Variants of a minibinder against RPN8/RPN11

The target was the proteasome lid subunit RPN8/RPN11 from Bradyrhizobium.

Target sequence: MAISLRCAPTLIDETLESLRKAGREGTEGVVLWLAARPLASDTAIQQVFVPEYFARKDVFRIPPSGMTALMSHLRTQKLALAAQVHSHPGRAYHSLADDAWAIVRHEGALSIVVPDFAMHATSHNFLEGSETYCLSSADKWLHVPKREISDYLRITA

Starting binder: DEKDKILKKMKKDFGIEDDEFIEKLKEFDINALVNLYKYLKRAQKEAAKKNPEEAKEYAEFIKNLLKLFAED

Modelled complex:
Amino acid sequence: MAISLRCAPTLIDETLESLRKAGREGTEGVVLWLAARPLASDTAIQQVFVPEYFARKDVFRIPPSGMTALMSHLRTQKLALAAQVHSHPGRAYHSLADDAWAIVRHEGALSIVVPDFAMHATSHNFLEGSETYCLSSADKWLHVPKREISDYLRITA
Amino acid sequence: DEKDKILKKMKKDFGIEDDEFIEKLKEFDINALVNLYKYLKRAQKEAAKKNPEEAKEYAEFIKNLLKLFAED
Repeated sequence: MAISLRCAPTLIDETLESLRKAGREGTEGVVLWLAARPLASDTAIQQVFVPEYFARKDVFRIPPSGMTALMSHLRTQKLALAAQVHSHPGRAYHSLADDAWAIVRHEGALSIVVPDFAMHATSHNFLEGSETYCLSSADKWLHVPKREISDYLRITA
Repeated sequence: DEKDKILKKMKKDFGIEDDEFIEKLKEFDINALVNLYKYLKRAQKEAAKKNPEEAKEYAEFIKNLLKLFAED
């Protein structure tokens, strides 16, 4: 069954605030979008989660301690990991490092890249200004064209 | 069952013999288990590339995860 997500504008604002905080320090930020179980069509995002991550010239790596904390949080809160959102200093795209080290890795997962340290992004321009990728059954990140984005993600209350 | 299939792969690929831990893993949804499996598989691959010390670090991760869930 195909996964599609809906995310409230207030959670978009939380996402962007976290990405901009990292950007003010000159670093790429990352957040995870968590939802109620099970992930399905029209799944509401319930929480923006900032993982422990290791930032280097590579995009981001979640260390074993970060993965343990994430798994513990998912278990105790009875949530599912639905998507990740991260920022780039410049234009938005999924680099080879992003492909290799993405934290969310189930089939149908979304990975969203926000350009310019999220300096210009708002809840109103989020989908237009960002680039979205979906993980295929072949474990490859496929670009989602803007005309198709509403099949994967909608911003709604 | 999809969970049973992924858990069998985890036991085989990572040498997990603790049945109590396997039962605790069933508390996660299927996508979380797939994420965990792929995380461990990638960590195993990276450890093989770099040095045996990283392989030990990820075995220690599984052991610590066992302790955390068992005490919960």

All structures and outcomes here are computed predictions, and none has been checked by experiment.

The first mutant, F28W with N31S, was predicted to diminish binding. The tryptophan kept its place against target M71 and R75 and added a hydrogen bond to the M71 backbone, while the serine still met target H106. However, binder Y58, F61 and F69 in helix 4 all lost contacts, which may have outweighed that bond.

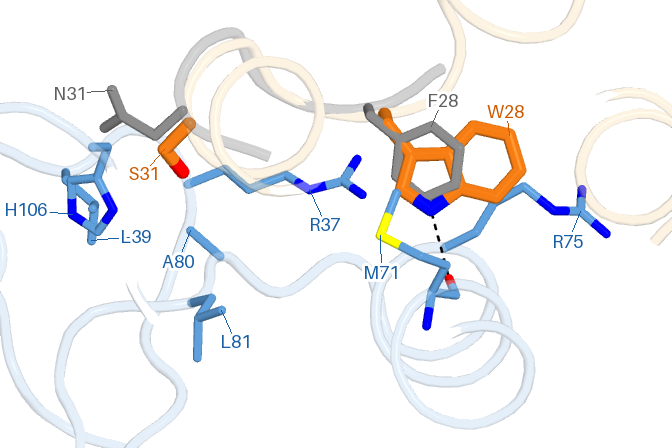
F28W and N31S near target M71, R75 and H106, with old side chains gray, new ones orange and target residues blue. Dashes in these pictures mark polar contacts in a single prediction; only those that persist from model to model count as bonds in the text.

D29S, Y39F and F61Y together scored above the starting design and became the parent. The binder shifted, and its loop residue 29 gave up a salt bridge to target R37. In helix 3, F39 lost the tyrosine's hydrogen bonds to the backbone of target I62 and P63 but reached W101. The new Y61 bonded to the I62 backbone instead, so a hydroxyl had in effect moved between helices. Binder N31 also found the backbone of target L81.

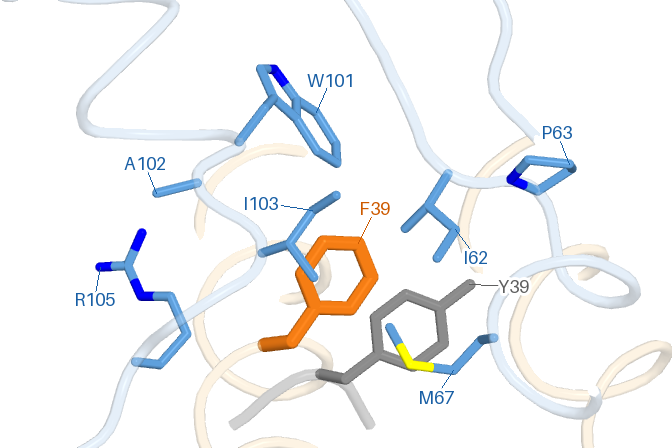
Y39F beside target I62, P63, M67 and W101.

With Y58M and L65V, both in helix 4, predicted binding was much weaker. Residue 58 had no stable contact before or after. Residue 65 left target P64 and M67 for W101, and binder Y61 came away from target I62, suggesting a displaced helix.

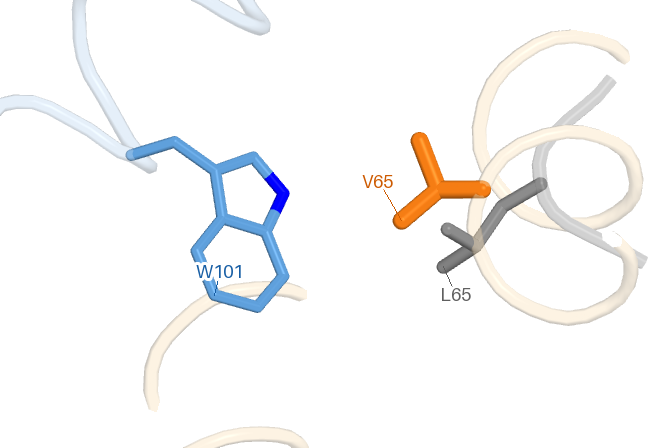
L65V and target W101, with the old binder laid onto the new pose.

Pairing L65V with S29E also made the modelled interface deteriorate sharply. Both residues kept their partners, though the glutamate formed no salt bridge with target R37. The losses lay nearby, where binder N31 let go of target A80 and the L81 backbone.

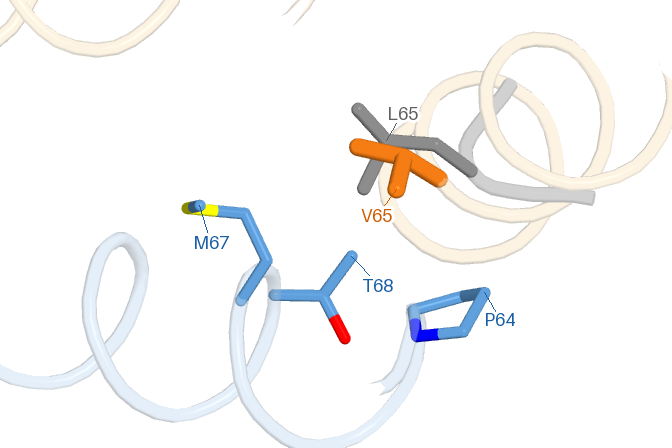
L65V beside target P64, M67 and T68.

The mutant carrying S29A, F39L and N64F scored far below the parent and could not be placed reliably on the target. Binder F39 had rested among target I62, M67 and W101, and leucine may have filled that hydrophobic site poorly, though the other swaps could equally have been responsible.

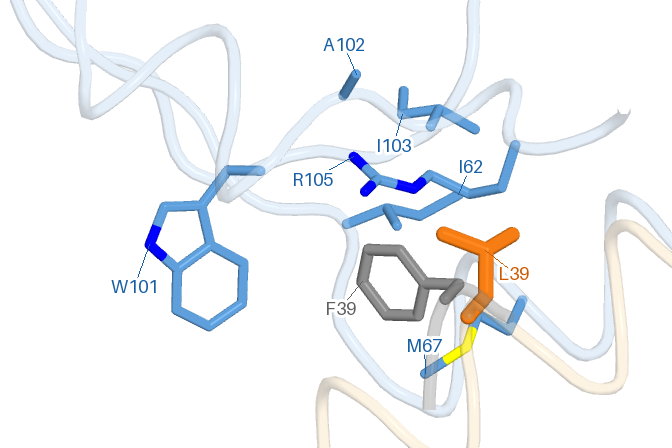
F39L with target I62, M67 and W101.

Combining N31F, K38Q and Y61I was expected to reduce affinity greatly, and the binding mode again became uncertain. These swaps removed the groups that had hydrogen-bonded to the backbone of target L81 and I62, plus the charge paired with target D139, so several polar contacts were at stake together.

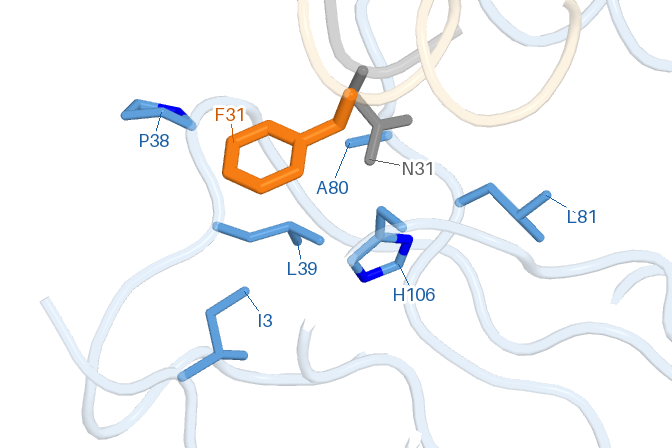
N31F near target L39, A80, L81 and H106.

N64A with D72P left predicted binding about the same, and the parent was kept. Alanine touched target P64 as asparagine had. Proline at the binder's last position lost a hydrogen bond to target S72 and a salt bridge to R75, suggesting that these contacts contributed little.

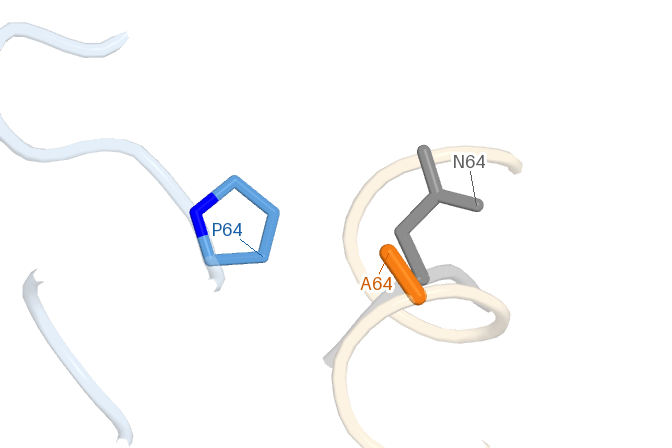
N64A beside target P64.

E27L, N31V and F39M were predicted to diminish binding severely, leaving no dependable model of the complex. Leucine could not keep the salt bridge to target R75, valine lacked the amide that suited the L81 backbone, and methionine replaced a flat ring with a flexible chain. Their effects could not be separated.

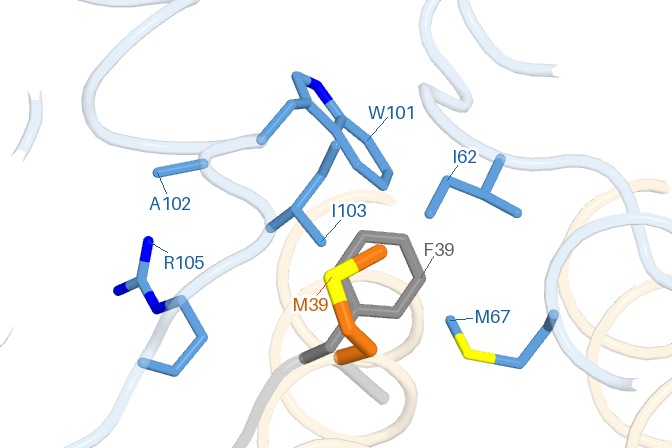
F39M with target I62, M67 and W101.

K38V with F39Y scored level with the parent and was not carried forward. Valine still touched target R105 but lost the bond to its backbone and the salt bridge to D139. Tyrosine kept the phenylalanine's partners and also met target A102, I103 and R105. Either both swaps were mild, or the wider ring contact offset the lost lysine.

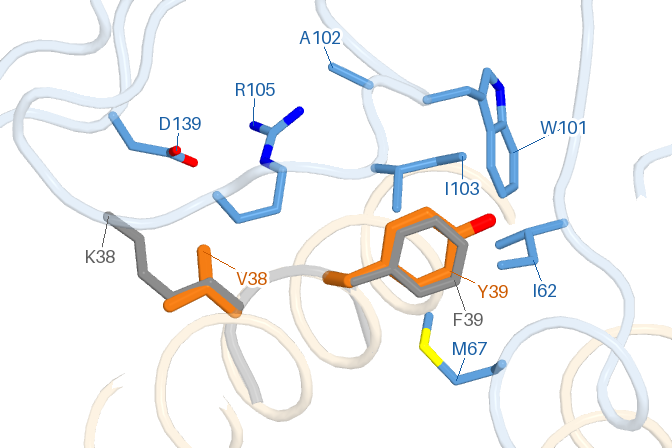
F39Y and K38V among target I62, M67, W101, R105 and D139.

For L36K with R42W, both in helix 3, predicted binding was far weaker, with no trustworthy placement. Binder L36 had lain against target M67 and M71, where a charge would probably be costly to bury. Tryptophan removed the like-charge pairing of binder R42 with target R105 but introduced considerable bulk.

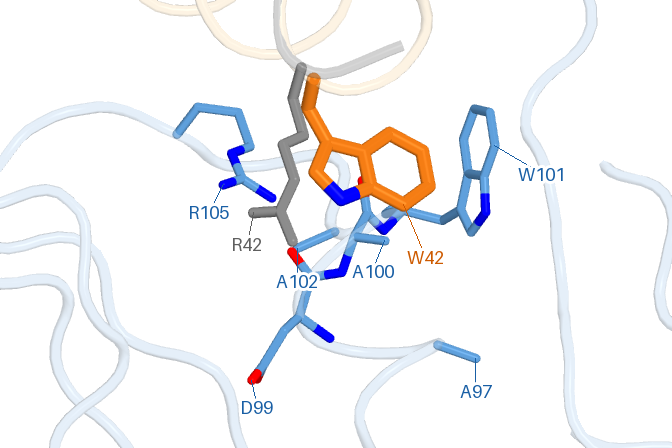
R42W near target A100, W101 and R105, with the mutant laid onto the earlier design's pose.

N31F with R42M made the modelled interface deteriorate badly. Methionine lay against target A100 and W101, free of the like-charge pairing. The phenylalanine, however, left target A80 and L81 for I3, L39 and H106, and binder N35 lost its hold on L81 and its hydrogen bond to H106. Any electrostatic relief apparently failed to cover those losses.

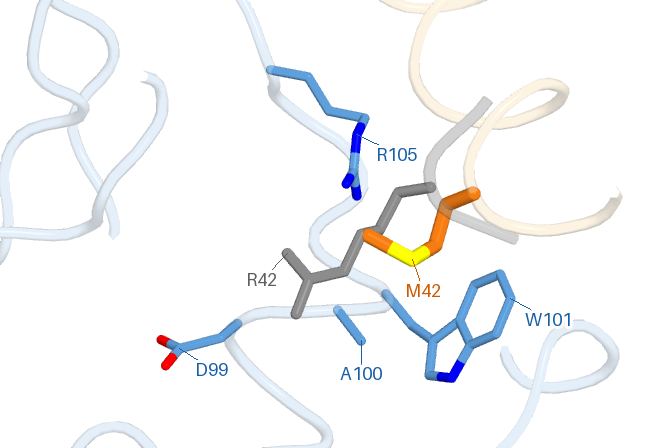
R42M beside target A100, W101 and R105.

The mutant with E27P, E46S and Y61F scored far below the parent. Proline only grazed target R75, losing the salt bridge, and serine kept target W101 but not A100. Without its hydroxyl, residue 61 lost the bond to the target I62 backbone and retained only P64, consistent with that hydroxyl holding the ring in place.

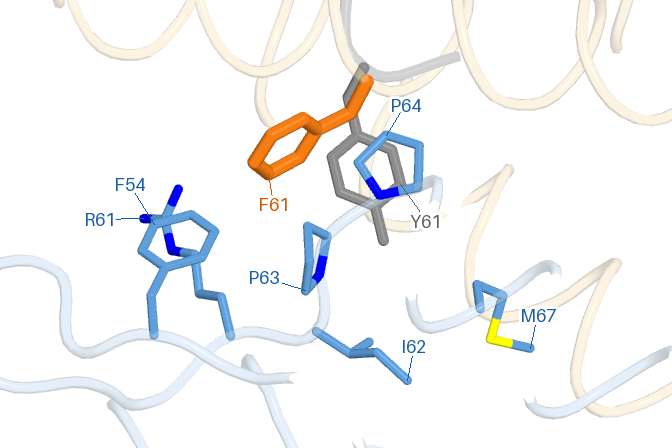
Y61F near target I62, P63 and P64.

F28Y with F69V was predicted to boost binding and became the parent. The loop tyrosine met target M71 and R75 just as phenylalanine had, while the valine in helix 4 withdrew from M71 and merely brushed T68. The contacts did not explain the gain.

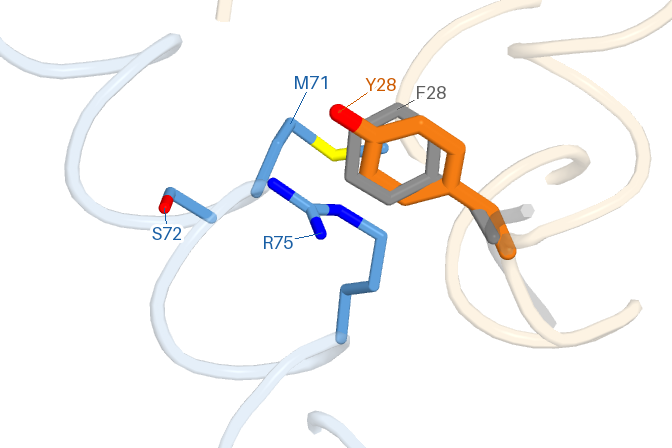
F28Y beside target M71, S72 and R75.

S29G, L65E and D72A together were expected to reduce affinity. Glycine and alanine kept only faint contact with the target. Glutamate hydrogen-bonded to target T68 but left M67, and binder Y61 lost its bond to the I62 backbone. A carboxylate may have been a poor match for the nonpolar surface of target P64 and M67.

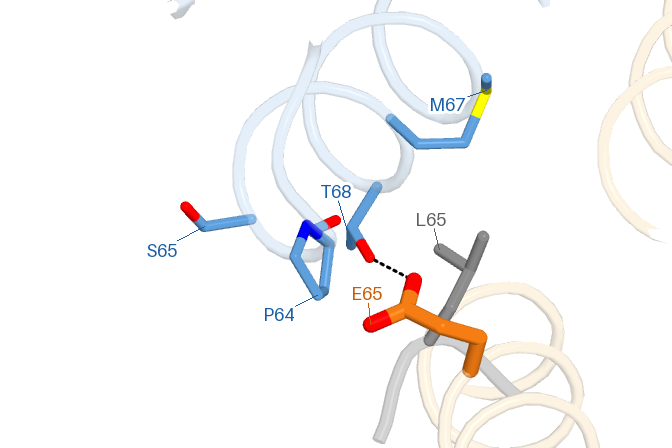
L65E with target P64, M67 and T68.

With E27K and L65V the modelled interface improved, and this mutant became the parent. At the end of helix 2, lysine traded the salt bridge with target R75 for simple side-chain contact. Valine kept target P64 and M67, while binder L36 regained M67 and F39 reached A102 and I103, perhaps reflecting closer seating. Since L65V had also appeared in two much poorer mutants, its effect may have depended on the accompanying swaps.

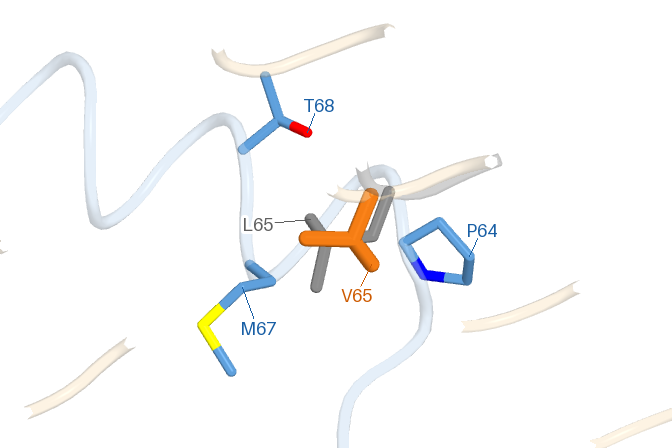
L65V against target P64, M67 and T68.

Y61M with D72W scored below the parent. Tyrosine had spanned target V59, F60, I62, P63 and P64 and bonded to the I62 backbone, whereas methionine touched only P64. Tryptophan lost the salt bridge to target R75, though its backbone bonded to that residue. As D72 had seemed dispensable earlier, losing the tyrosine was the likelier cause.

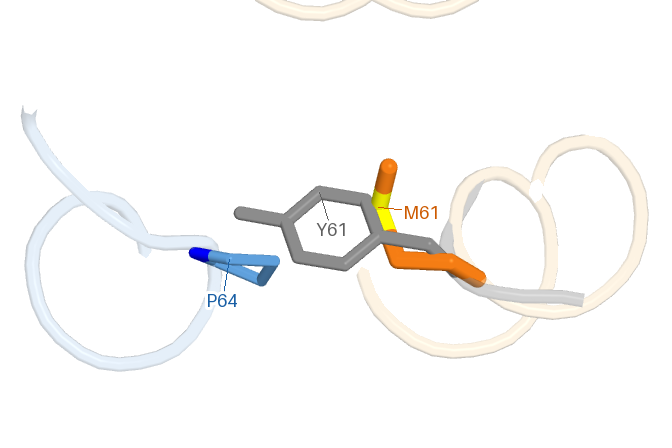
Y61M and target P64, with the old binder laid onto the new pose.

The best design therefore carried E27K, F28Y, D29S, Y39F, F61Y, L65V and F69V. Its predicted binding was much stronger than that of the starting design, and its interface was modelled with confidence.

Final binder: DEKDKILKKMKKDFGIEDDEFIEKLKKYSINALVNLYKFLKRAQKEAAKKNPEEAKEYAEYIKNVLKLVAED

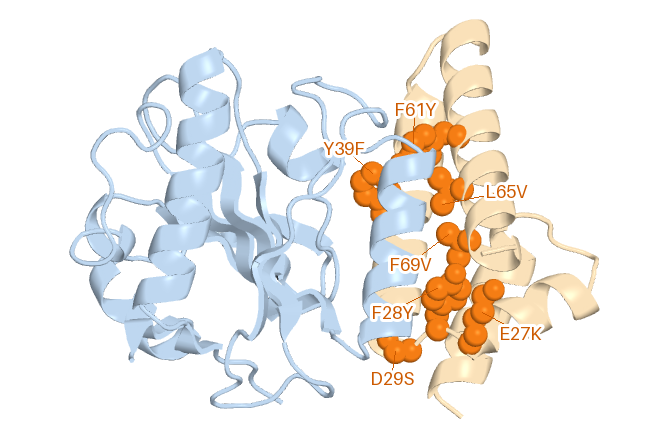
The whole final complex, with the target pale blue, the binder pale orange and side chains that differ from the start as orange spheres.

For this target, the predictions favored an aromatic ring at binder position 39, among target I62, M67 and W101, and a tyrosine at 61, able both to cover the loop before target P64 and to bond to its backbone. They favored asparagines at binder 31 and 35 for the target backbone at L81, R105 and H106, aliphatic side chains at 36 and 65 against target M67, and tyrosine at 28 against target M71 and R75. The salt bridges from binder 27, 29, 38 and 72 appeared negotiable. Mutants that put a charge at 36 or 65, or replaced N31, R42, Y61 or the ring at 39, all fared worse, so those changes seem best avoided, although each was only tried alongside other swaps.